# A nanobody against shikimate kinase

The surface that this nanobody covers on a shikimate kinase from the Terrabacteria group is built from loops and parts of helices. It combines aromatic side chains, a polar pocket containing both basic and acidic groups, and a charged rim. All structures and binding effects described here are computed predictions, not experimental findings.

Target sequence: MKKIIIIGCPGSGKSTLARRLARLTKLSLFHLDMMNWQVDKTTVATEVFIERQMQVLSQDTWIIDGNYGSTLDLRIKACDTIVFLDYPLDICLEGVKNRIGKVRPDMPWIEESLDQEFVEFIKGFSQTSRPKILNFMKLYPKKTWYQFKSREETELFLKTIKKSFKS

Starting nanobody: EVQLLESGGGEVQPGGSLRLSCAASGFTSRNPLLSWYRQAPGKQREWVSVITDDGTTKYAESVKGRFTISRDNAKNTLYLQMSSLRAEDTAVYYCARELILPDSDPKFSWGQGTLVTVKP

Computed backbone of the complex, before any changes:
């Protein structure tokens, strides 16, 4: 695996997994939120965000974490491996709550409070984003897909990767 | 439900001025991102200006120095002061609330639009 995307509901721990994989694999890590957001809590133009993604996708190896469904097909076409953190809603909501007020390497600003509209987006993930991801899985069956339904499955995967890189 | 109602459009001569207003309601977030967009006949809707809840403003290059975005939080009203108007500014102007969340595409709520016509 050389070109990995990590997707899943906000709060599922995509960025934490991405950093752990980057340490194990020595692949360069890119966070989509860092490409799209600025410190003043504005976003770059859509064309700039797409261009930044294309610059990363042109590299030989990478890990990219983030959803941003409107550009997911660009990343899936370019990747060899997809890791989908497909956790229950309450796991994801707890994860979002636990990051409030914290500095994060995957975001240029601090979430000061739990935004109710963000909570509604997360509650709707299973009916909006998840079906689109599953449809991409049908469209790109030759890619390597990892769909984890629990943190335990994700930890077992990381243990397997760690053993592979200790030689 | 987010509701956005534009007003203040009309006809104006080149070099003239107009002030657009947008009455906004139905936010559940304390930090709405409010924008103006415009759509000329036969063209794609294009971004004009944005204002953040802390008052940071940004403008499209085509309107910089001529248009000023502002907001009155007490009245929940967004404004666009347009001056030095040109024929190419003729468009339907839309007030938009951009729901910009971490890790997701923006979700827009739109007003019905208000027509600005710059006539010779």

Residues are numbered sequentially along each chain, not by an antibody scheme. Every edit is to the binder, and each candidate is made from and compared with the best design so far, called the reference.

## The CDR3 tip and the polar pocket

The first candidate combines D103→I and S104→W. Binder D103 forms a salt bridge with target K14 and hydrogen-bonds to target N67 and D33, despite sharing the latter's charge. Binder S104 rests on target F121. We would expect this variant to bind more weakly than the reference. It cannot be placed reliably on the target, and either the lost charge or the added bulk could be responsible.

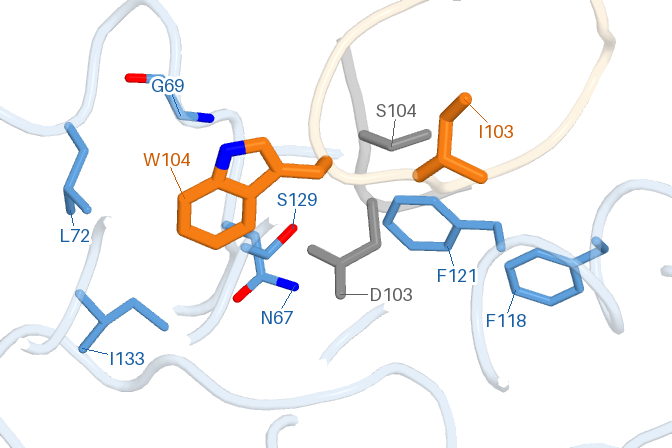
D103→I and S104→W near target N67, F118 and F121, with old side chains gray, new ones orange and target residues blue. The close-ups each come from a single predicted structure, whose polar contacts are dashed; some don't hold up in repeat predictions, and the text doesn't count them.

S29→H and D103→L replace a CDR1 serine that hydrogen-bonds to target D115 and the aspartate paired with target K14. The prediction reads as a large loss of affinity. No dependable binding geometry emerges. Leucine is close to aspartate in size but cannot pair with lysine, a plausible cause, though the histidine may contribute.

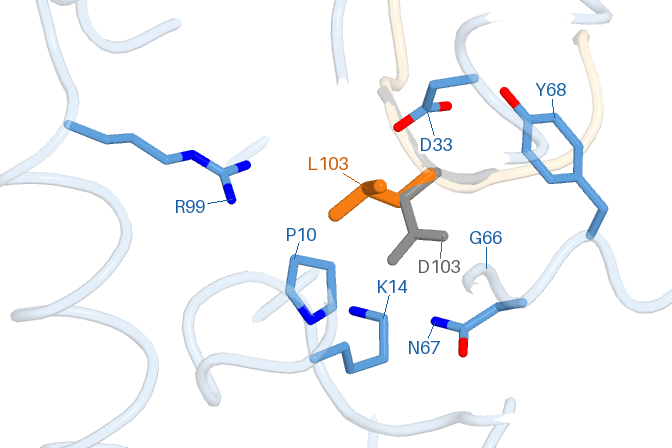
D103→L among target P10, K14, D33 and N67.

D103→R, made alone, reverses the charge facing target K14 and D33. This variant's predicted binding underperforms the reference, and its placement is uncertain. Arginine might have complemented target D33, so the result suggests that pairing with K14, or fitting the available space, matters more.

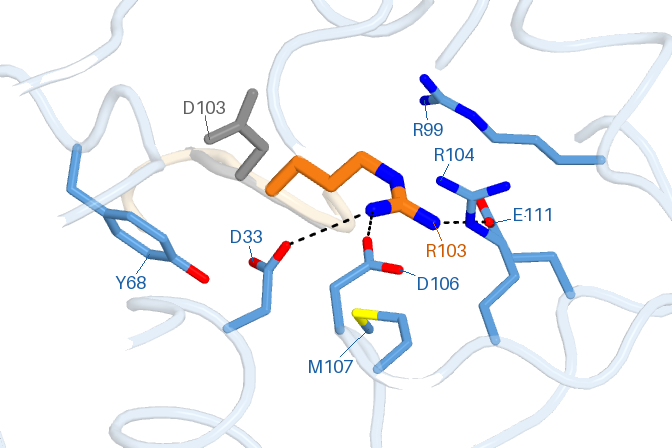
D103→R near target D33, R99 and E111.

The next candidate carries K58→Y, L101→V and D103→L. Binder K58, in CDR2, has no steady partner, L101 lies against target F118 and F121, and D103 pairs with target K14. With these edits, the modelled interaction is severely undermined. The new contacts cannot be established, but the missing carboxylate is again a suspect, perhaps compounded by valine's shorter reach.

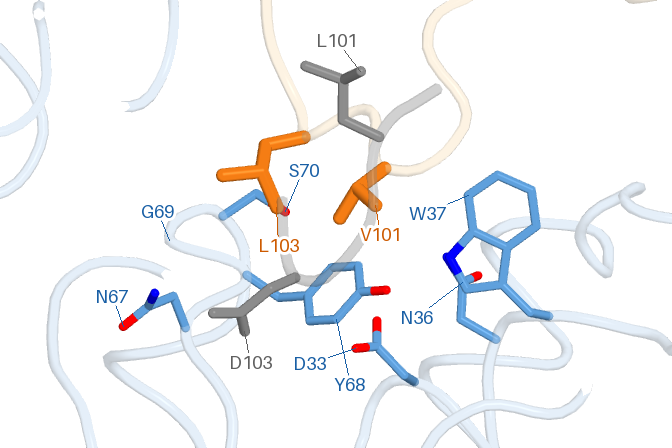
D103→L and L101→V, laid onto the earlier design's pose, near target D33, W37, N67 and Y68.

R97→E and D103→Y alter the CDR3 residues that form salt bridges with target E117 and K14, respectively. Binding is expected to be far weaker than the reference's. The complex has no well-defined arrangement. Both ion pairs are presumably lost, and the new glutamate could repel target E117. The starting design remains the reference.

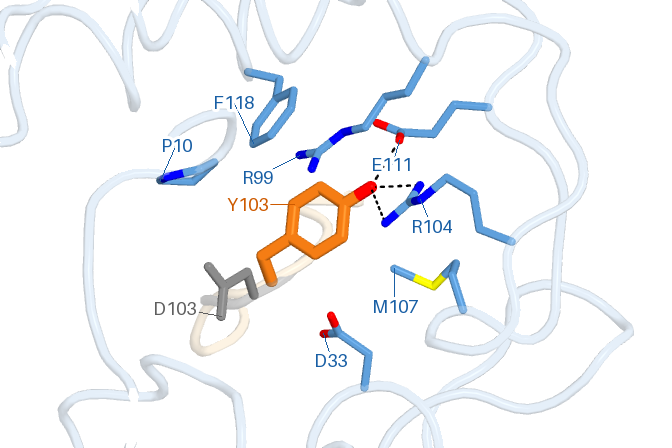
D103→Y near target P10, R99, E111 and F118.

## CDR3 and the aromatic patch

I100→R changes a residue that lies against target W37 and T43. The computed result points to a probable gain in affinity. Arginine keeps that packing and adds a hydrogen bond to T43, while binder D103 gains contact with target P10 and a backbone hydrogen bond to target Y68. Arginine's aliphatic stem and polar tip seem to suit this mixed surface. The candidate becomes the reference.

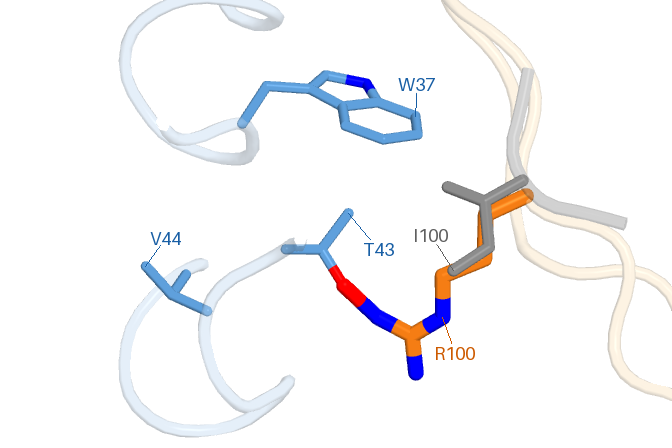
I100→R beside target W37, T43 and V44.

R97→N, P102→I and D103→V come together. Binder R97 pairs with target E117, P102 nestles against target M107, W109 and F118, and D103 occupies the polar pocket. Predicted binding falls far short of the reference, with no trustworthy pose. Lost salt bridges and a loop freed from proline's constraint are both possible causes.

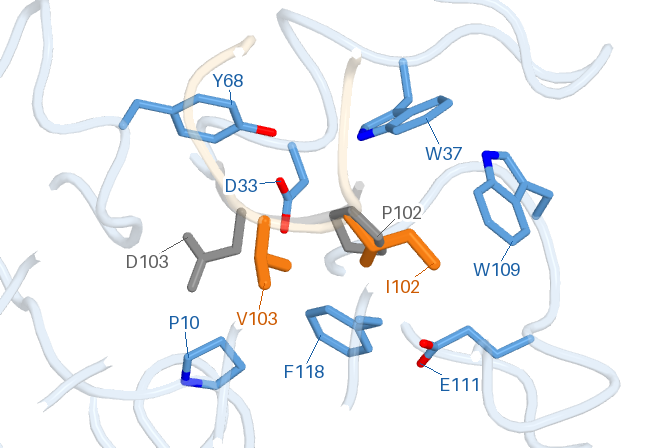
D103→V and P102→I near target D33, W109 and F118.

R100→L and L101→P change neighbours, the first touching target W37 and T43, the second target F118 and F121. Together they undermine the predicted interaction. Proline still meets both phenylalanines, but leucine reaches only W37, and binder D103 loses its backbone hydrogen bond to target Y68. New polar contacts from binder K58 to target D40 and T42 apparently fail to compensate.

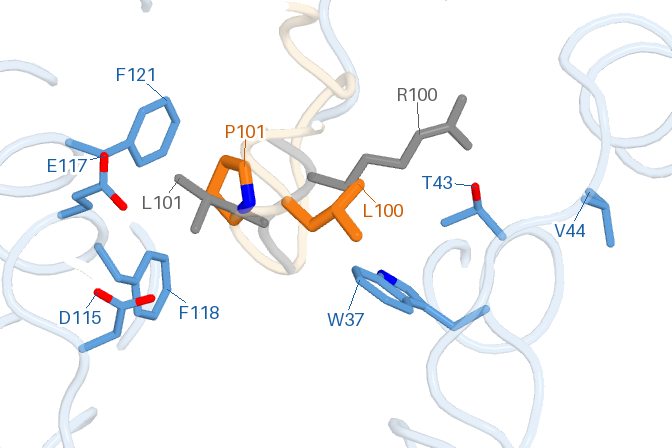
R100→L and L101→P beside target W37, T43, F118 and F121.

L101→I alone moves the branch point of the side chain on target F118 and F121. For this variant, we would expect weaker binding than the reference's. Isoleucine touches the same rings and binder K58 gains a salt bridge to target D40, but the bond from binder D103 to target Y68 again disappears. In this setting, branching next to the backbone may shift the loop.

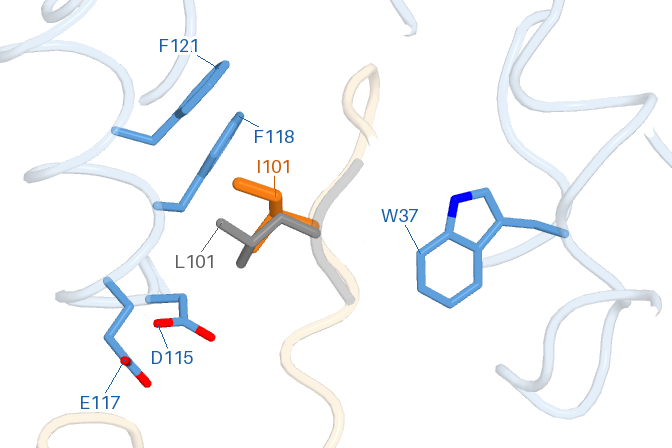
L101→I beside target F118 and F121.

## CDR1, CDR2 and the charged rim

S29→N and R30→K in CDR1 accompany D103→L. Binder S29 hydrogen-bonds to target D115 and E117, R30 has no lasting contact, and D103 pairs with target K14. The prediction is a large loss of affinity. The binder's position is unresolved, as in the earlier candidates lacking D103, which implicates that edit without clearing the other two.

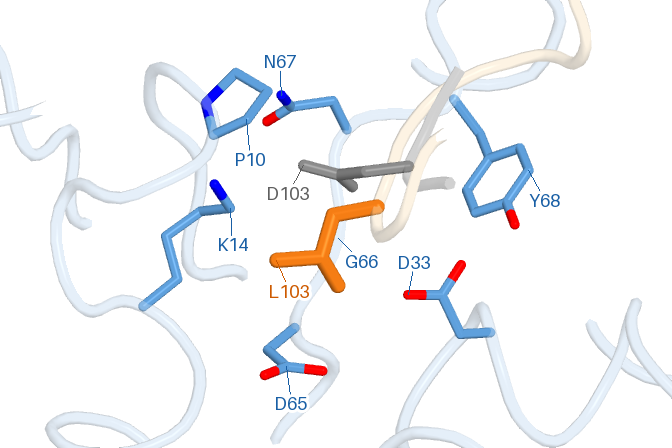
D103→L among target K14, D33, N67 and Y68.

Another candidate joins P32→Y and D54→E to L101→I. Neither P32 in CDR1 nor D54 in CDR2 touches the target steadily, while L101 sits on target F118 and F121. Its modelled binding far outperforms the reference, and all three edits are carried forward.

Binder E54 forms a salt bridge with target K41, plausibly through glutamate's longer reach. Binder Y32 has no steady partner, and I101 keeps the aromatic contacts. Binder T28, L33 and T56 now meet target E117, T42 and D40, respectively, while R100 leaves target T43 and P102 leaves target W109. A broader hold on the rim may explain the gain. Since L101→I was unfavourable alone, its companions probably matter, but their shares cannot be separated.

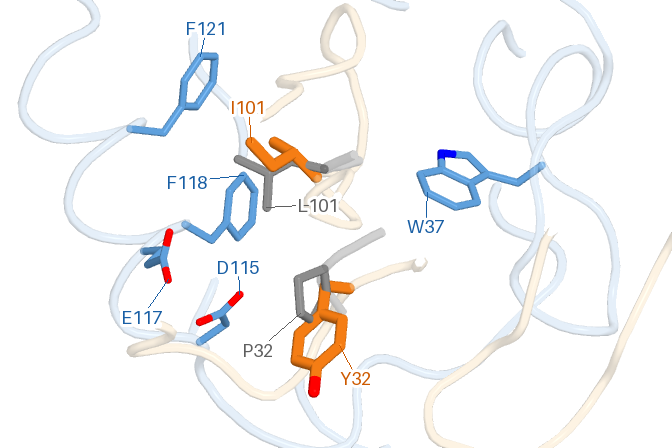
L101→I and P32→Y, shown with target W37, E117, F118 and F121.

S29→D and L33→P alter CDR1, where the serine bonds to target D115 and E117 and the leucine touches target T42. With this pair, the predicted interaction is weakened. Proline still touches T42, but the aspartate has no steady partner, perhaps because the target's acids repel it. Binder T28, E54 and T56 lose their rim contacts, and R100 approaches the like charge of target K41. New contact between binder E98 and target T43 seems insufficient to offset this.

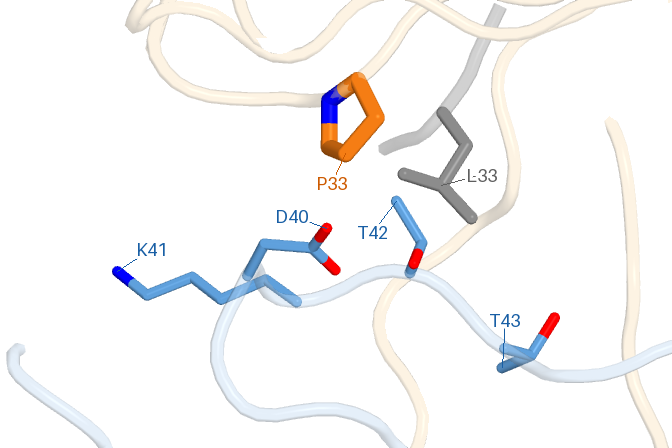
L33→P beside target D40, K41, T42 and T43.

## The flanks of CDR3

R100→I restores the original residue at a position now lying against target W37 and K41. We would expect binding on par with the reference, which keeps its arginine. Isoleucine contacts target W37 and W109. Arginine's earlier advantage may have faded when its hydrogen bond to target T43 was lost.

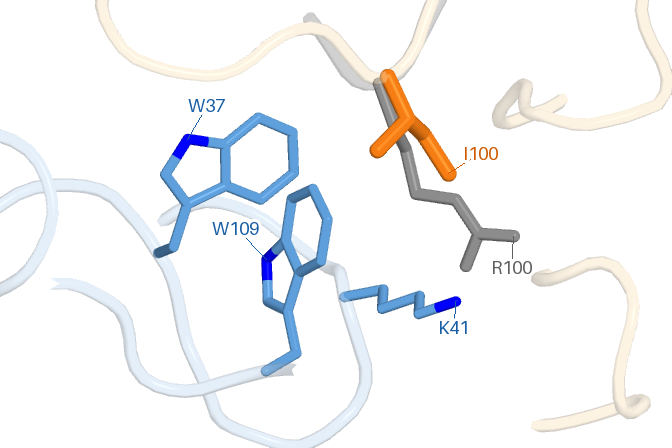
R100→I among target W37, K41 and W109.

E98→Q and K107→P remove opposite charges from CDR3. Binder E98 only grazes target T43, and K107 makes no steady contact. The prediction reads as a gain in affinity, and this candidate becomes the reference. Glutamine remains peripheral, whereas proline settles against target F121. Binder D103 gains contact with target P10 and now holds target N67 only backbone to backbone, while binder T28 adds a backbone hydrogen bond to target E117. Added packing and a stiffer loop are plausible reasons, though neither edit is tested alone.

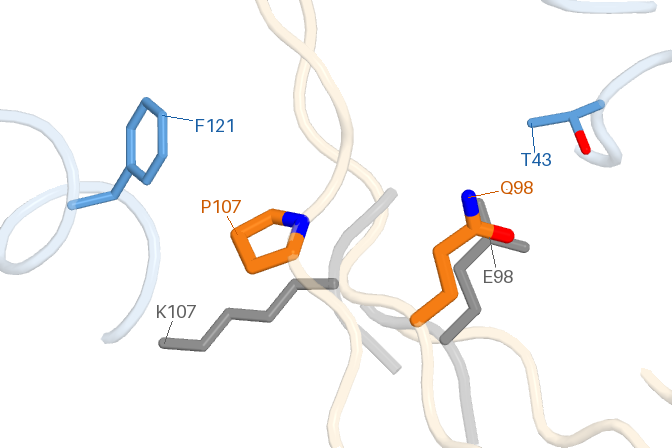
E98→Q and K107→P with target T43 and F121.

P106→L replaces a proline resting on target W37. The variant's predicted binding parallels the reference, and the edit is not kept. Leucine reaches target T43 as well as W37, and binder D103 regains earlier hydrogen bonds to target N67. However, packing is lost between D103 and target P10, and between binder R100 and target W109, so the changes may cancel.

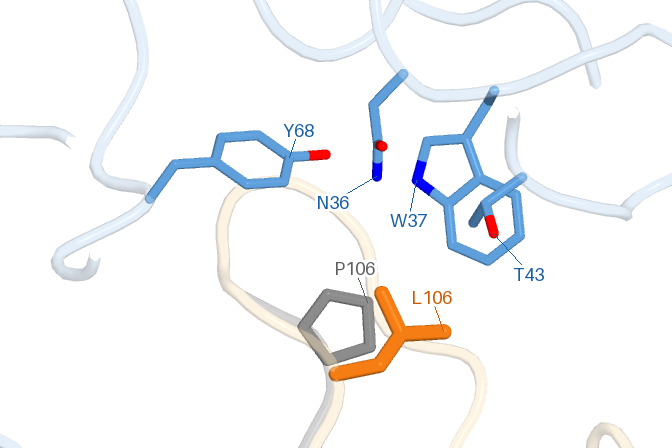
P106→L near target N36, W37, T43 and Y68.

## Polar contacts of CDR1 and CDR3

S29→G removes the side chain from a residue that hydrogen-bonds to target D115 and E117. The modelled binding strength is essentially undisturbed, and the reference stands. Glycine has no steady contact, and binder T28 also releases E117. The contacts do not explain this tolerance, although hydrogen bonds at a rim often add little because water can replace them.

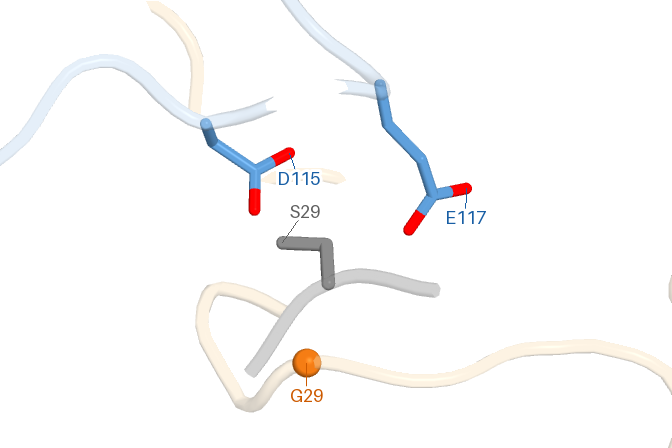
S29→G beside target D115 and E117.

D103→Y, now alone, replaces an aspartate that forms salt bridges with target K14 and R99. Binding is expected to be far weaker than the reference's. Tyrosine lies against target P10 and F118 and hydrogen-bonds to target R99, R104 and E111, but the salt bridges vanish. Binder R100 and P106 also lose contact with target W109 and W37, respectively. A large neutral residue, however well connected, appears to be a poor substitute for a compact anion here.

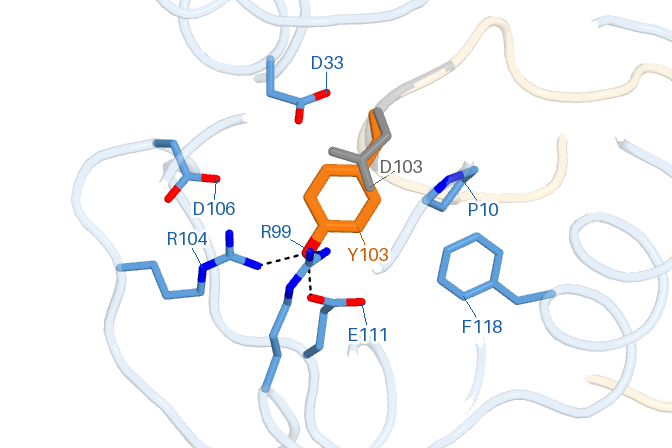
D103→Y among target P10, R99, R104, E111 and F118.

## The interface as a whole

The best design carries P32→Y, D54→E, E98→Q, I100→R, L101→I and K107→P. Its interface is modelled with confidence, and it is predicted to bind far better than the starting nanobody.

Final nanobody: EVQLLESGGGEVQPGGSLRLSCAASGFTSRNYLLSWYRQAPGKQREWVSVITDEGTTKYAESVKGRFTISRDNAKNTLYLQMSSLRAEDTAVYYCARQLRIPDSDPPFSWGQGTLVTVKP

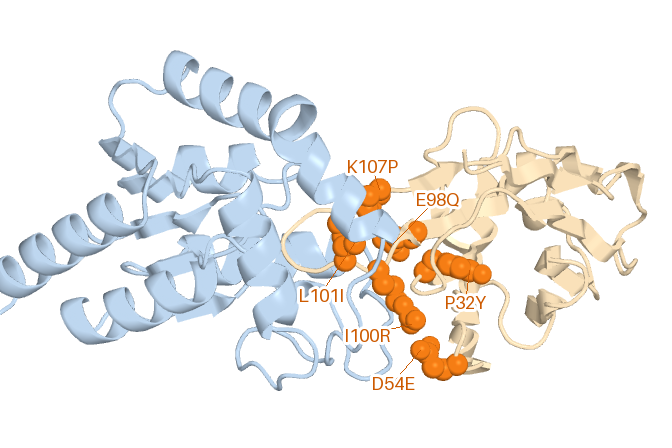
The final complex, with the target pale blue, the binder pale orange and side chains that differ from the start as orange spheres.

Above all, the predictions favor aspartate at binder position 103, facing target K14 and R99. Every candidate with an aliphatic, aromatic or basic replacement fares worse, although only arginine and tyrosine are tested alone. Around it, they favor nonpolar packing: binder I101, P102 and P107 across target F118 and F121, and positions 100 and 106 on target W37. Arginine or isoleucine serves at 100 in the later setting, and proline or leucine at 106. Isoleucine at 101 is unfavourable alone and is retained only in company with Y32 and E54.

At the rim, the favored design matches charges, with binder E54 on target K41, binder K58 on target D40 and binder R97 on target E117, though no candidate isolates these pairs. Serine or glycine suffices at binder position 29. Besides replacing D103, the changes to avoid are aspartate at 29 combined with proline at 33, and leucine at 100 combined with proline at 101.